Our target is the non-functional pseudokinase ZRK2-like from Juglans regia.

Its sequence: MAREIANAISYLHTAFSRPIIHNNIEPQNIFIDCHGVPKLTGFSNSLIIPEGETHVKDDSYDRKFSWPRRLLCPHYRKTGCITEKTDVYSFGVTLLRILATNTKVYPVILAGELRGAGVEQQIQAVRDLAIRCMKEEPMERPTMVDVTKELRRIEKSIP

The starting minibinder: MTLKELFEEYKKGNLTQKEVVAQIGSQAAPGQTKDPKVDAFLKKPGIKKADPEEVFEELEKLL

In silico complex, binder last:
Amino acid sequence: MAREIANAISYLHTAFSRPIIHNNIEPQNIFIDCHGVPKLTGFSNSLIIPEGETHVKDDSYDRKFSWPRRLLCPHYRKTGCITEKTDVYSFGVTLLRILATNTKVYPVILAGELRGAGVEQQIQAVRDLAIRCMKEEPMERPTMVDVTKELRRIEKSIP
Amino acid sequence: MTLKELFEEYKKGNLTQKEVVAQIGSQAAPGQTKDPKVDAFLKKPGIKKADPEEVFEELEKLL
């Protein structure tokens, strides 16, 4: 699940001539369809970075976020700037929220059901990845391409 | 939501162009879409690195 969603976000960021930013990554905007495919939804906050620009400056006070202010990207809170790294931060918060909410269901997060030795190592690797996604400085955060690659590596580390 | 349903909601004013394009784009990632019209369209060579507004316009023509 997590890798498929990370790949969908990376595709939005990289596949078109201008990046598309979801701008509201959270657990409530992720669901599993009737074919078992994880889907991203909730695009009401989405933005397209203008040609030749690196960010969208949000100077609106009307924007609604599902996350409380303390969980929003700190760069956004300080500057109003929305970038691909805004989605990376929110994805990190999403991973930590899911891991913290119910430890009995974290196998569902990674690839449905995970069994055997190394599950605790995989959970710690996902937590470490989420912390990197939540670095205060946006340039220290991985890209969603990097996040997708790391999640694939973690999935393959099952003994 | 199908491609047809997304464009119907757009015509009703319930979705913006940006919302439709973003949702279609997220579903185009490998392993996401089950809609063969979307999949076939987004695999066309001219779509790689296309502008999001042009992608919207081309998909709208297919309906």
């Amino acid at each position: 699940m997590a890798r498929e969603i990370a790949n969908a976000i990376s595709y939005l960021h990289t596949a078109f001539s201008r990046p598309i930013i979801h701008n509201n990554i959270e657990p409530q905007n992720i669901f599993i369809d009737c074919h078992g495919v994880p889907k991203l939804t909730g695009f009401s906050n989405s933005l397209i970075i203008p040609e030749g620009e690196t960010h969208v400056k949000d100077d609106s006070y009307d924007r609604k976020f599902s996350w409380p202010r303390r969980l929003l990207c700190p760069h956004y809170r300080k500057t109003g700037c929305i970038t691909e790294k805004t989605d990376v931060y929110s994805f990190g918060v999403t991973l930590l929220r899911i891991l913290a909410t119910n430890t009995k269901v974290y196998p569902v997060i990674l690839a449905g059901e995970l069994r055997g030795a190394g599950v605790e190592q995989q959970i710690q690797a996902v937590r470490d990845l989420a912390i990197r996604c939540m670095k205060e400085e946006p340039m220290e955060r991985p890209t969603m391409v990097d996040v997708t690659k790391e999640l694939r590596r973690i999935e393959k580390s099952i003994p | 939501m199908t491609l047809k349903e997304l464009f119907e909601e757009y015509k009703k004013g319930n979705l913006t162009q940006k919302e439709v394009v973003a949702q279609i784009g997220s579903q185009a990632a490998p392993g996401q879409t089950k809609d063969p019209k979307v999949d076939a369209f987004l695999k066309k060579p001219g779509i790689k690195k296309a502008d999001p507004e042009e992608v919207f316009e081309e998909l709208e023509k297919l309906l």

Every structure and outcome here comes from computer prediction, and nothing has been measured.

We begin with S26K+A29E+P52V in the binder. S26 rests on the target's L12 and F43, A29 on its A8 and Y11, and P52 on its F16, R18, I20 and I48. The predicted effect on the binder's hold: far looser. The binder can no longer be placed reliably. Charges beside nonpolar surfaces may be the trouble, though losing the proline could matter too. The starting design remains our template.

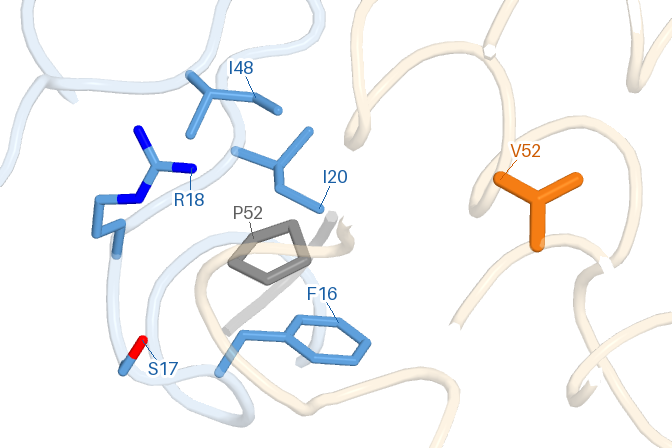
P52V laid onto the earlier pose near target F16, S17, R18, I20 and I48, with the old side chain gray, the new one orange and target residues blue. Only one of the repeated predictions is pictured each time, with dashes for its possible hydrogen bonds; the discussion ignores those that don't recur across predictions.

Next is A22P+Q32M+K49N. A22 touches target F43, Q32 hydrogen-bonds to the backbone of target P38, and K49 to that of T14, A15 and S17. Relative to the template, this is predicted to be a much poorer binder, with no dependable placement. Proline may disrupt helix 2, and methionine cannot make glutamine's hydrogen bond.

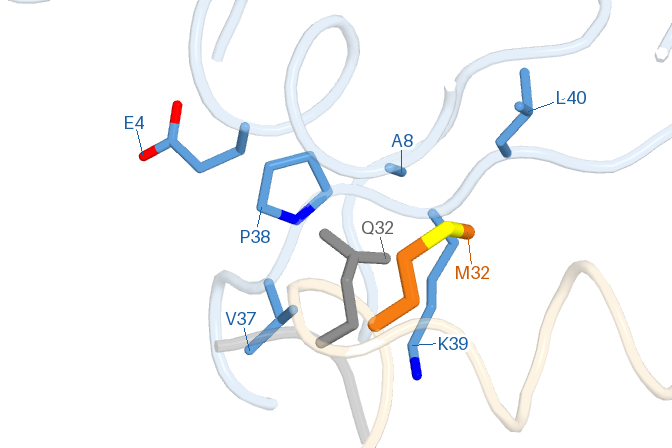
Q32M with target E4, A8, V37, P38, K39 and L40.

Now take Q23H+P30T+I47L. Q23 meets target F43, P30 meets target Y11, and I47 has no steady partner. Our calculations indicate that this step favors complex formation. H23 spans target T41 and F43, T30 shifts to E4, and L47 reaches F16, as does the binder's V21. Better coverage of that aromatic ring is a plausible reason, though no change is tested alone. All three enter the template.

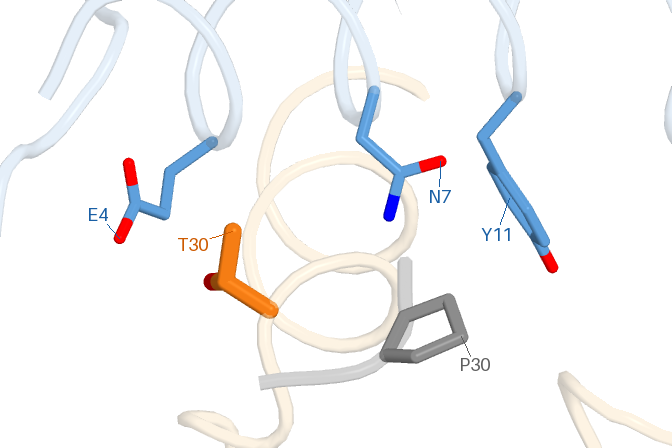
P30T with target E4, N7 and Y11.

The binder's A29 lies against target A8 and Y11, and its backbone hydrogen-bonds to N7. What follows from A29H? Predicted binding worsens. Histidine contacts target E4, N7 and A8 and bonds to the E4 backbone, but it leaves Y11, while binder T30 and L47 lose their partners. The larger ring probably displaces the binder from the target helix, so we keep alanine.

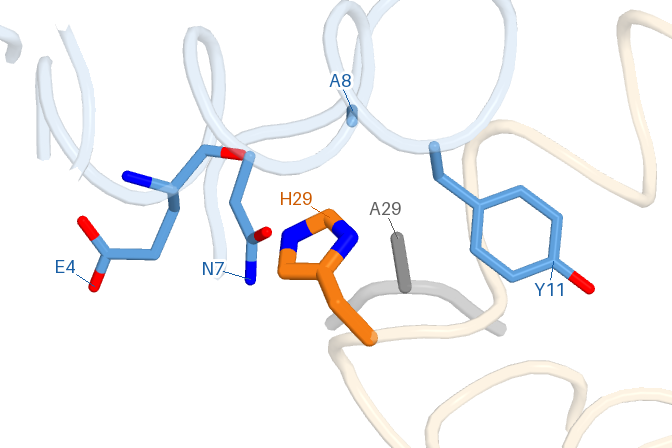
A29H with target E4, N7, A8 and Y11.

Consider A50L, in a loop whose backbone hydrogen-bonds to target S17. With this change, the binder is predicted to bind more tightly. Leucine keeps the same bonds, and the gains lie elsewhere: binder V21 meets target I20, D51 settles against R18, and Q32 regains its bond to P38. Leucine may help position the loop, although its own contacts don't explain the benefit. It joins the template.

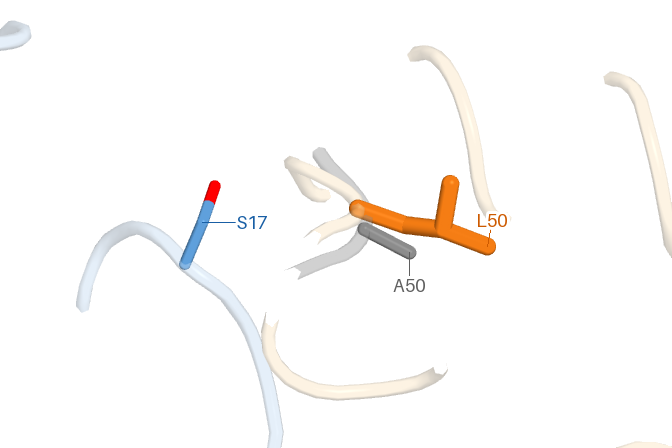
A50L with target S17.

Then comes E19L+S26L+K48G. E19 touches target F43 and bonds to the S44 backbone, S26 grazes target A8, L12, L40 and F43, and K48 pairs backbones with target S17. The computed verdict: strongly unfavorable, with no reliable arrangement of the complex. Leucine may crowd position 26, and glycine may loosen helix 4.

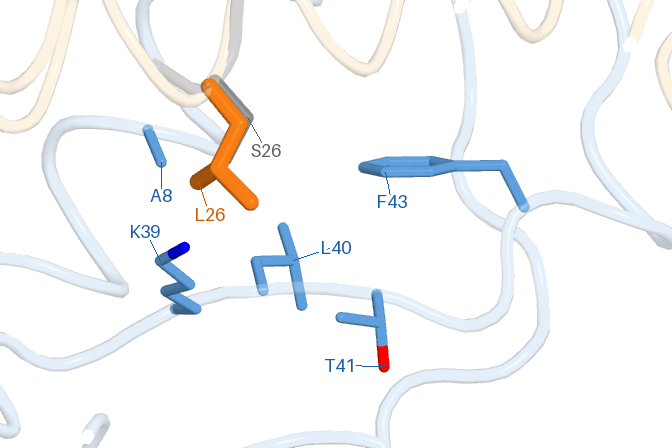
S26L laid onto the earlier pose near target A8, K39, L40, T41 and F43.

The next step is S26D+L47F+K49E. S26 sits lightly in that same hollow, L47 contacts target F16, and K49 only brushes target S17. The modelled hold becomes far looser. D26 bonds to the backbone of target L40 and F47 touches A15 and F16, but binder T30 loses E4 and Q32 loses its P38 bond. Burying an acid in a mostly nonpolar hollow may cost more than a hydrogen bond repays.

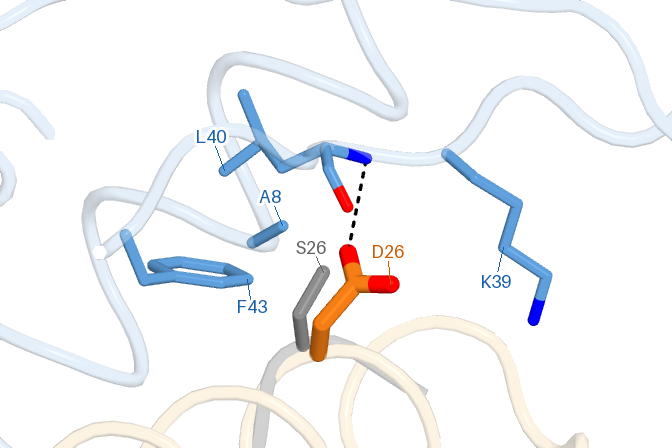
S26D with target A8, K39, L40 and F43.

In A22I+S26T+Q32M, we replace an alanine against target L12 and F43, the lightly touching serine, and a glutamine that lies along target V37 and K39 while bonding to P38. This makes a much poorer predicted binder than the template. I22 trades L12 for I20, T26 makes only faint contact, and M32 keeps just K39. Binder E19, V21 and T30 also lose contacts, suggesting that the branched side chains shift helix 2.

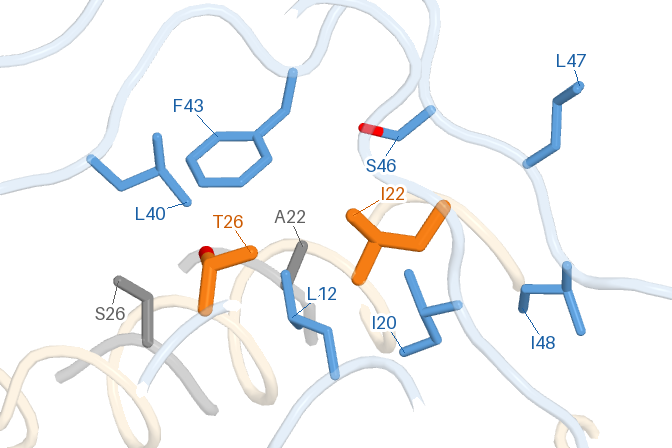
A22I+S26T with target L12, I20, L40, F43, S46, L47 and I48.

We turn to S26A+L47G+L50A, involving the serine in the hollow and the leucines at target F16 and S17. The calculations say this strongly disfavors the complex. A26 grazes the same residues as serine, but G47 loses F16, and A50 keeps only its backbone-to-backbone bond with S17. Some contacts gained with A50L vanish as well. Removing the leucines is the likelier cause.

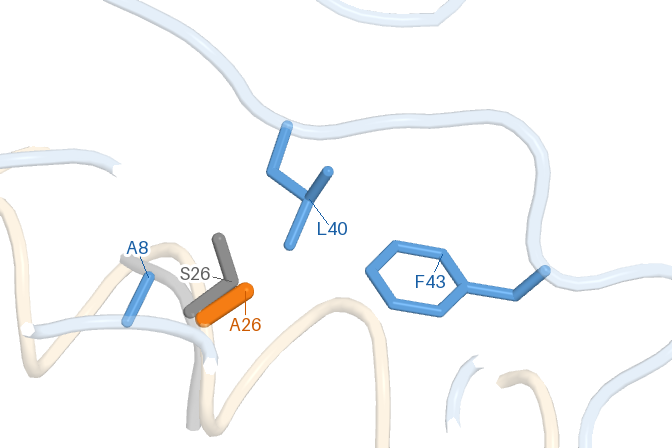
S26A with target A8, L40 and F43.

Binder T16 is a loop residue with no steady target contact. What does T16S do? Predicted binding holds about level. Serine finds no partner either, as we might expect for a conservative change away from the interface. The template keeps threonine.

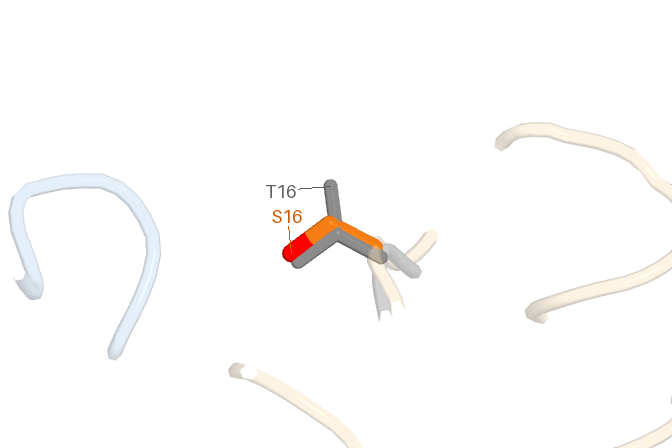
T16S, with no target residue close enough to be drawn.

Back at binder A22, nestled against target L12 and F43, we try A22R. With it, the binder is expected to bind far less tightly, and it has no trustworthy position on the target. Here a single change is responsible. This nonpolar site probably has no room for a long, charged side chain.

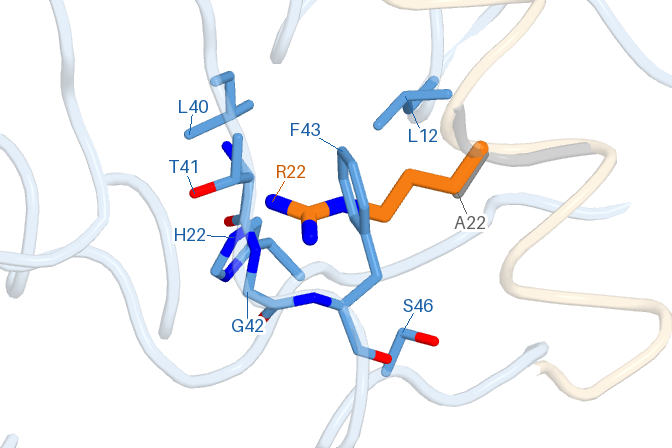
A22R laid onto the earlier pose near target L12, H22, L40, T41, G42, F43 and S46.

Now K18Y+H23Q+L50K. Binder K18 runs along target S46, L47 and I48, H23 touches F43, and L50 bonds to S17. Toward the target, the step is predicted to be strongly unfavorable. Q23 and K50 preserve those contacts, but Y18 retains only I48, and binder D51 no longer rests on target R18. Lysine's flexible chain may follow the target's surface better than a rigid ring, though the loss of L50 could contribute.

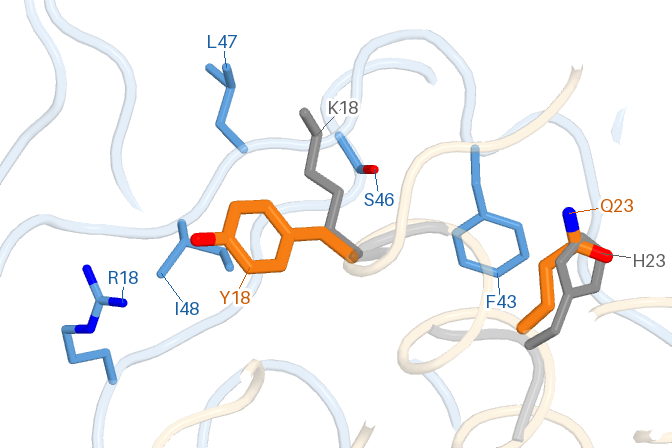
K18Y+H23Q with target R18, F43, S46, L47 and I48.

Our next combination is E19K+A22F+Q32R. E19 engages target F43 and S44, A22 target L12 and F43, and Q32 the target strand from V37 to K39. The predicted effect is a far looser hold, without any dependable placement. Phenylalanine may overfill position 22, and arginine brings a positive charge toward target K39.

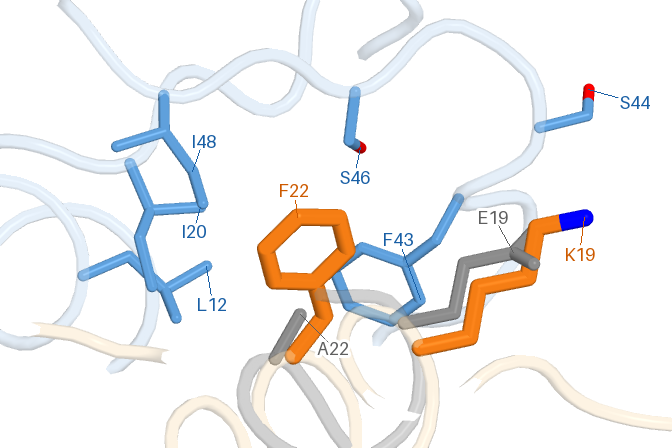
A22F+E19K with target L12, I20, F43, S44, S46 and I48.

A22L+L47F+L50I puts hydrophobic replacements at the binder positions facing target L12 and F43, target F16, and target S17, respectively. Against the template, it is predicted to be a much poorer binder, and the complex is left uncertain. Crowding at position 22 would again fit, but the other changes cannot be cleared.

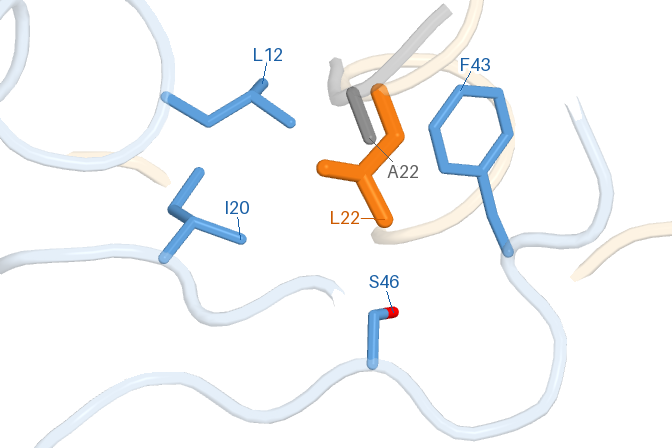
A22L with target L12, I20, F43 and S46.

E19V replaces the glutamate that touches target F43 and bonds to the S44 backbone. Our calculations find it roughly neutral. Valine keeps F43 and gives up the hydrogen bond, while small gains appear elsewhere, including binder S26 against F43. That bond therefore seems dispensable, or easily offset. The template stays as it is.

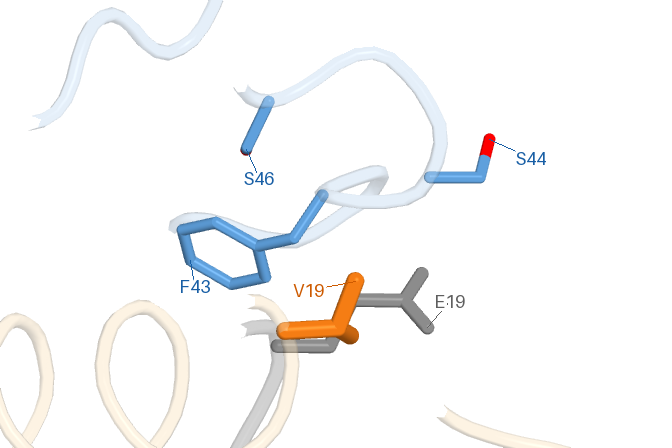
E19V with target F43, S44 and S46.

Binder L42, in helix 3, only skims target Y11. And the consequence of L42Y? Predicted binding worsens sharply. Tyrosine reaches both Y11 and F16 of the target, but binder L47 loses F16 and V21 loses I20. The rigid ring seems to win its contacts by displacing its neighbors.

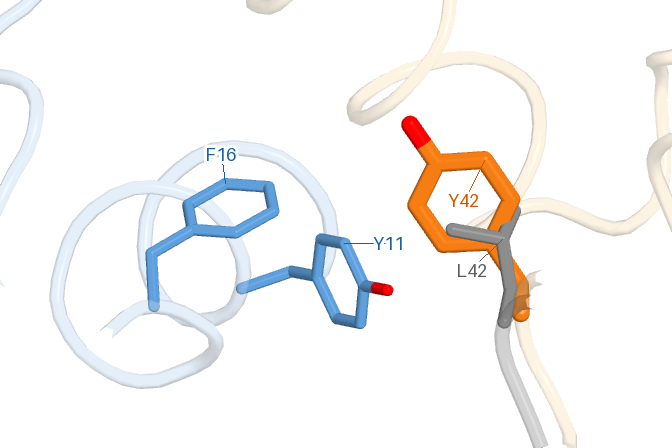
L42Y with target Y11 and F16.

Q17P+T33V+L42M changes that same leucine near target Y11, along with two residues that have no steady target contact. With these, the binder is modelled to bind more tightly. M42 lies against target Y11 and F16, and its backbone bonds to Y11. Binder K18 and K48 gain bonds to the backbones of target S46 and A15, and L47 keeps F16. Flexible methionine may fit where tyrosine intrudes, though P17 and V33, still out of contact, could help indirectly. All three are carried forward.

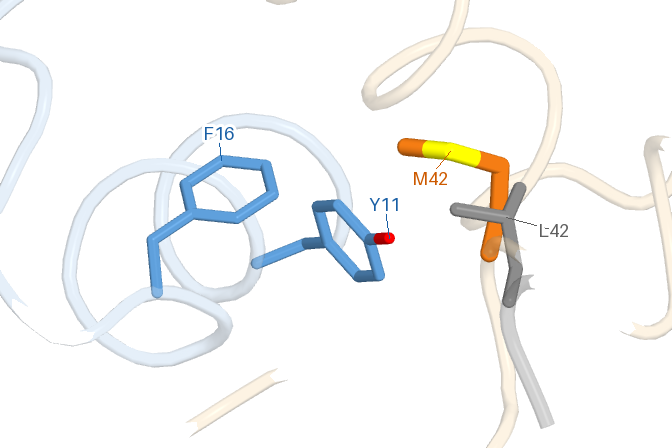
L42M with target Y11 and F16.

Next, M42L+L47S+L50S acts on the methionine against target Y11 and F16, the leucine on F16, and the leucine bonded to S17. The computed result: unfavorable. L42 keeps only the backbone bond to Y11, S47 loses contact, and S50 bonds less fully to S17. Binder K49 moves onto F16, but apparently cannot replace the lost hydrophobic cover.

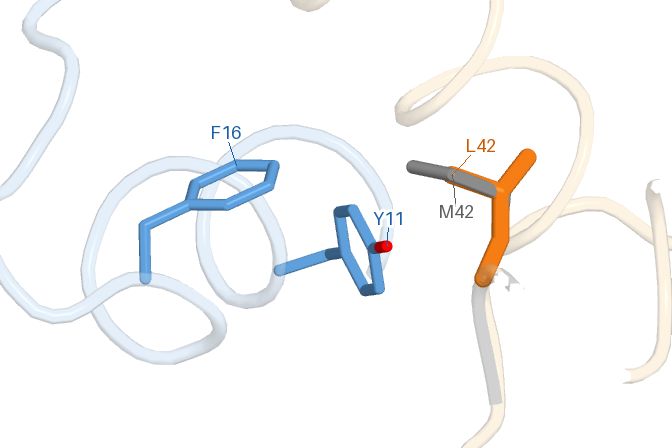
M42L with target Y11 and F16.

Take E19I+K48L+L50Q. E19 meets target F43 and S44, K48 hydrogen-bonds along the target backbone from T14 to S17, and L50 bonds to S17. The predicted hold is far looser, and the binder cannot be placed reliably. Since valine is tolerated at 19, suspicion falls more on the changes at 48 and 50, which may disturb the backbone pairing.

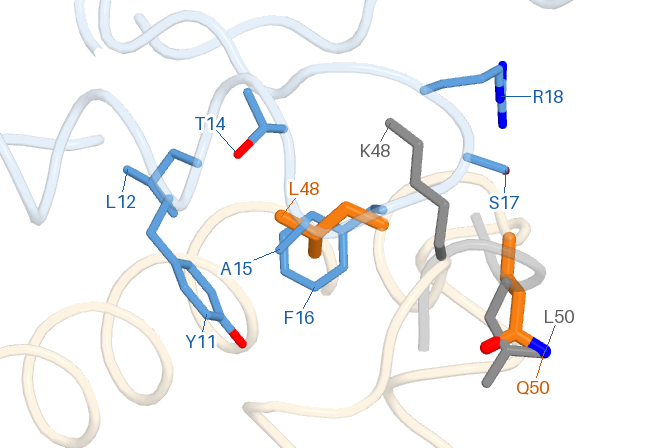
K48L+L50Q laid onto the earlier pose near target Y11, L12, T14, A15, F16, S17 and R18.

The best design overall therefore carries Q17P+Q23H+P30T+T33V+L42M+I47L+A50L. It is predicted to bind far better than the starting design, with a confidently modelled interface.

Its sequence: MTLKELFEEYKKGNLTPKEVVAHIGSQAATGQVKDPKVDAFMKKPGLKKLDPEEVFEELEKLL

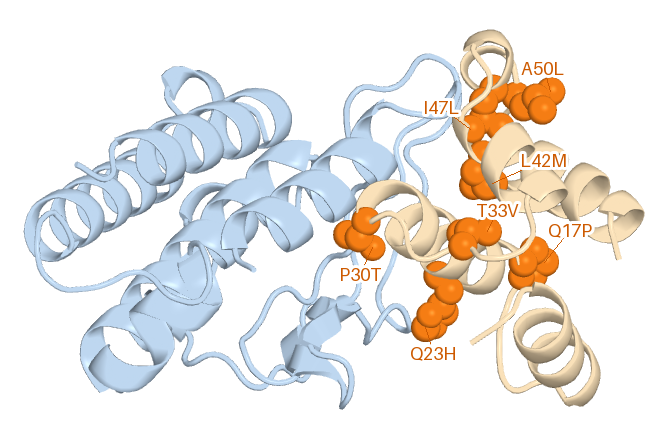
The final complex, with the target pale blue, the binder pale orange and side chains that differ from the start as orange spheres.

So what does this target want? The predictions favor hydrophobic cover around target F16, supplied by binder V21, M42, L47, P52 and V55. Beside it, they favor backbone hydrogen bonds from binder K48 and L50 to the target's T14 to S17 stretch, with leucine at 50 and a salt bridge from binder D51 to target R18.

Along helix 2, the predictions favor small residues where the binder comes closest: alanine at 22 against target L12, I20 and F43, alanine at 29 against A8 and Y11, and probably serine at 26, which is never varied alone. Around these, the favored design has K18 along target S46 to I48, H23 on F43, T30 on E4, and Q32 bonded to P38 and K39. Position 19 accepts glutamate or valine.

The predictions argue against bulk or charge at 22, a ring at 29, tyrosine at 42, and stripping away the leucines at 47 and 50. Much of this rests on changes made together, but one lesson recurs: a new contact is worth little if it pushes the neighboring residues off the target.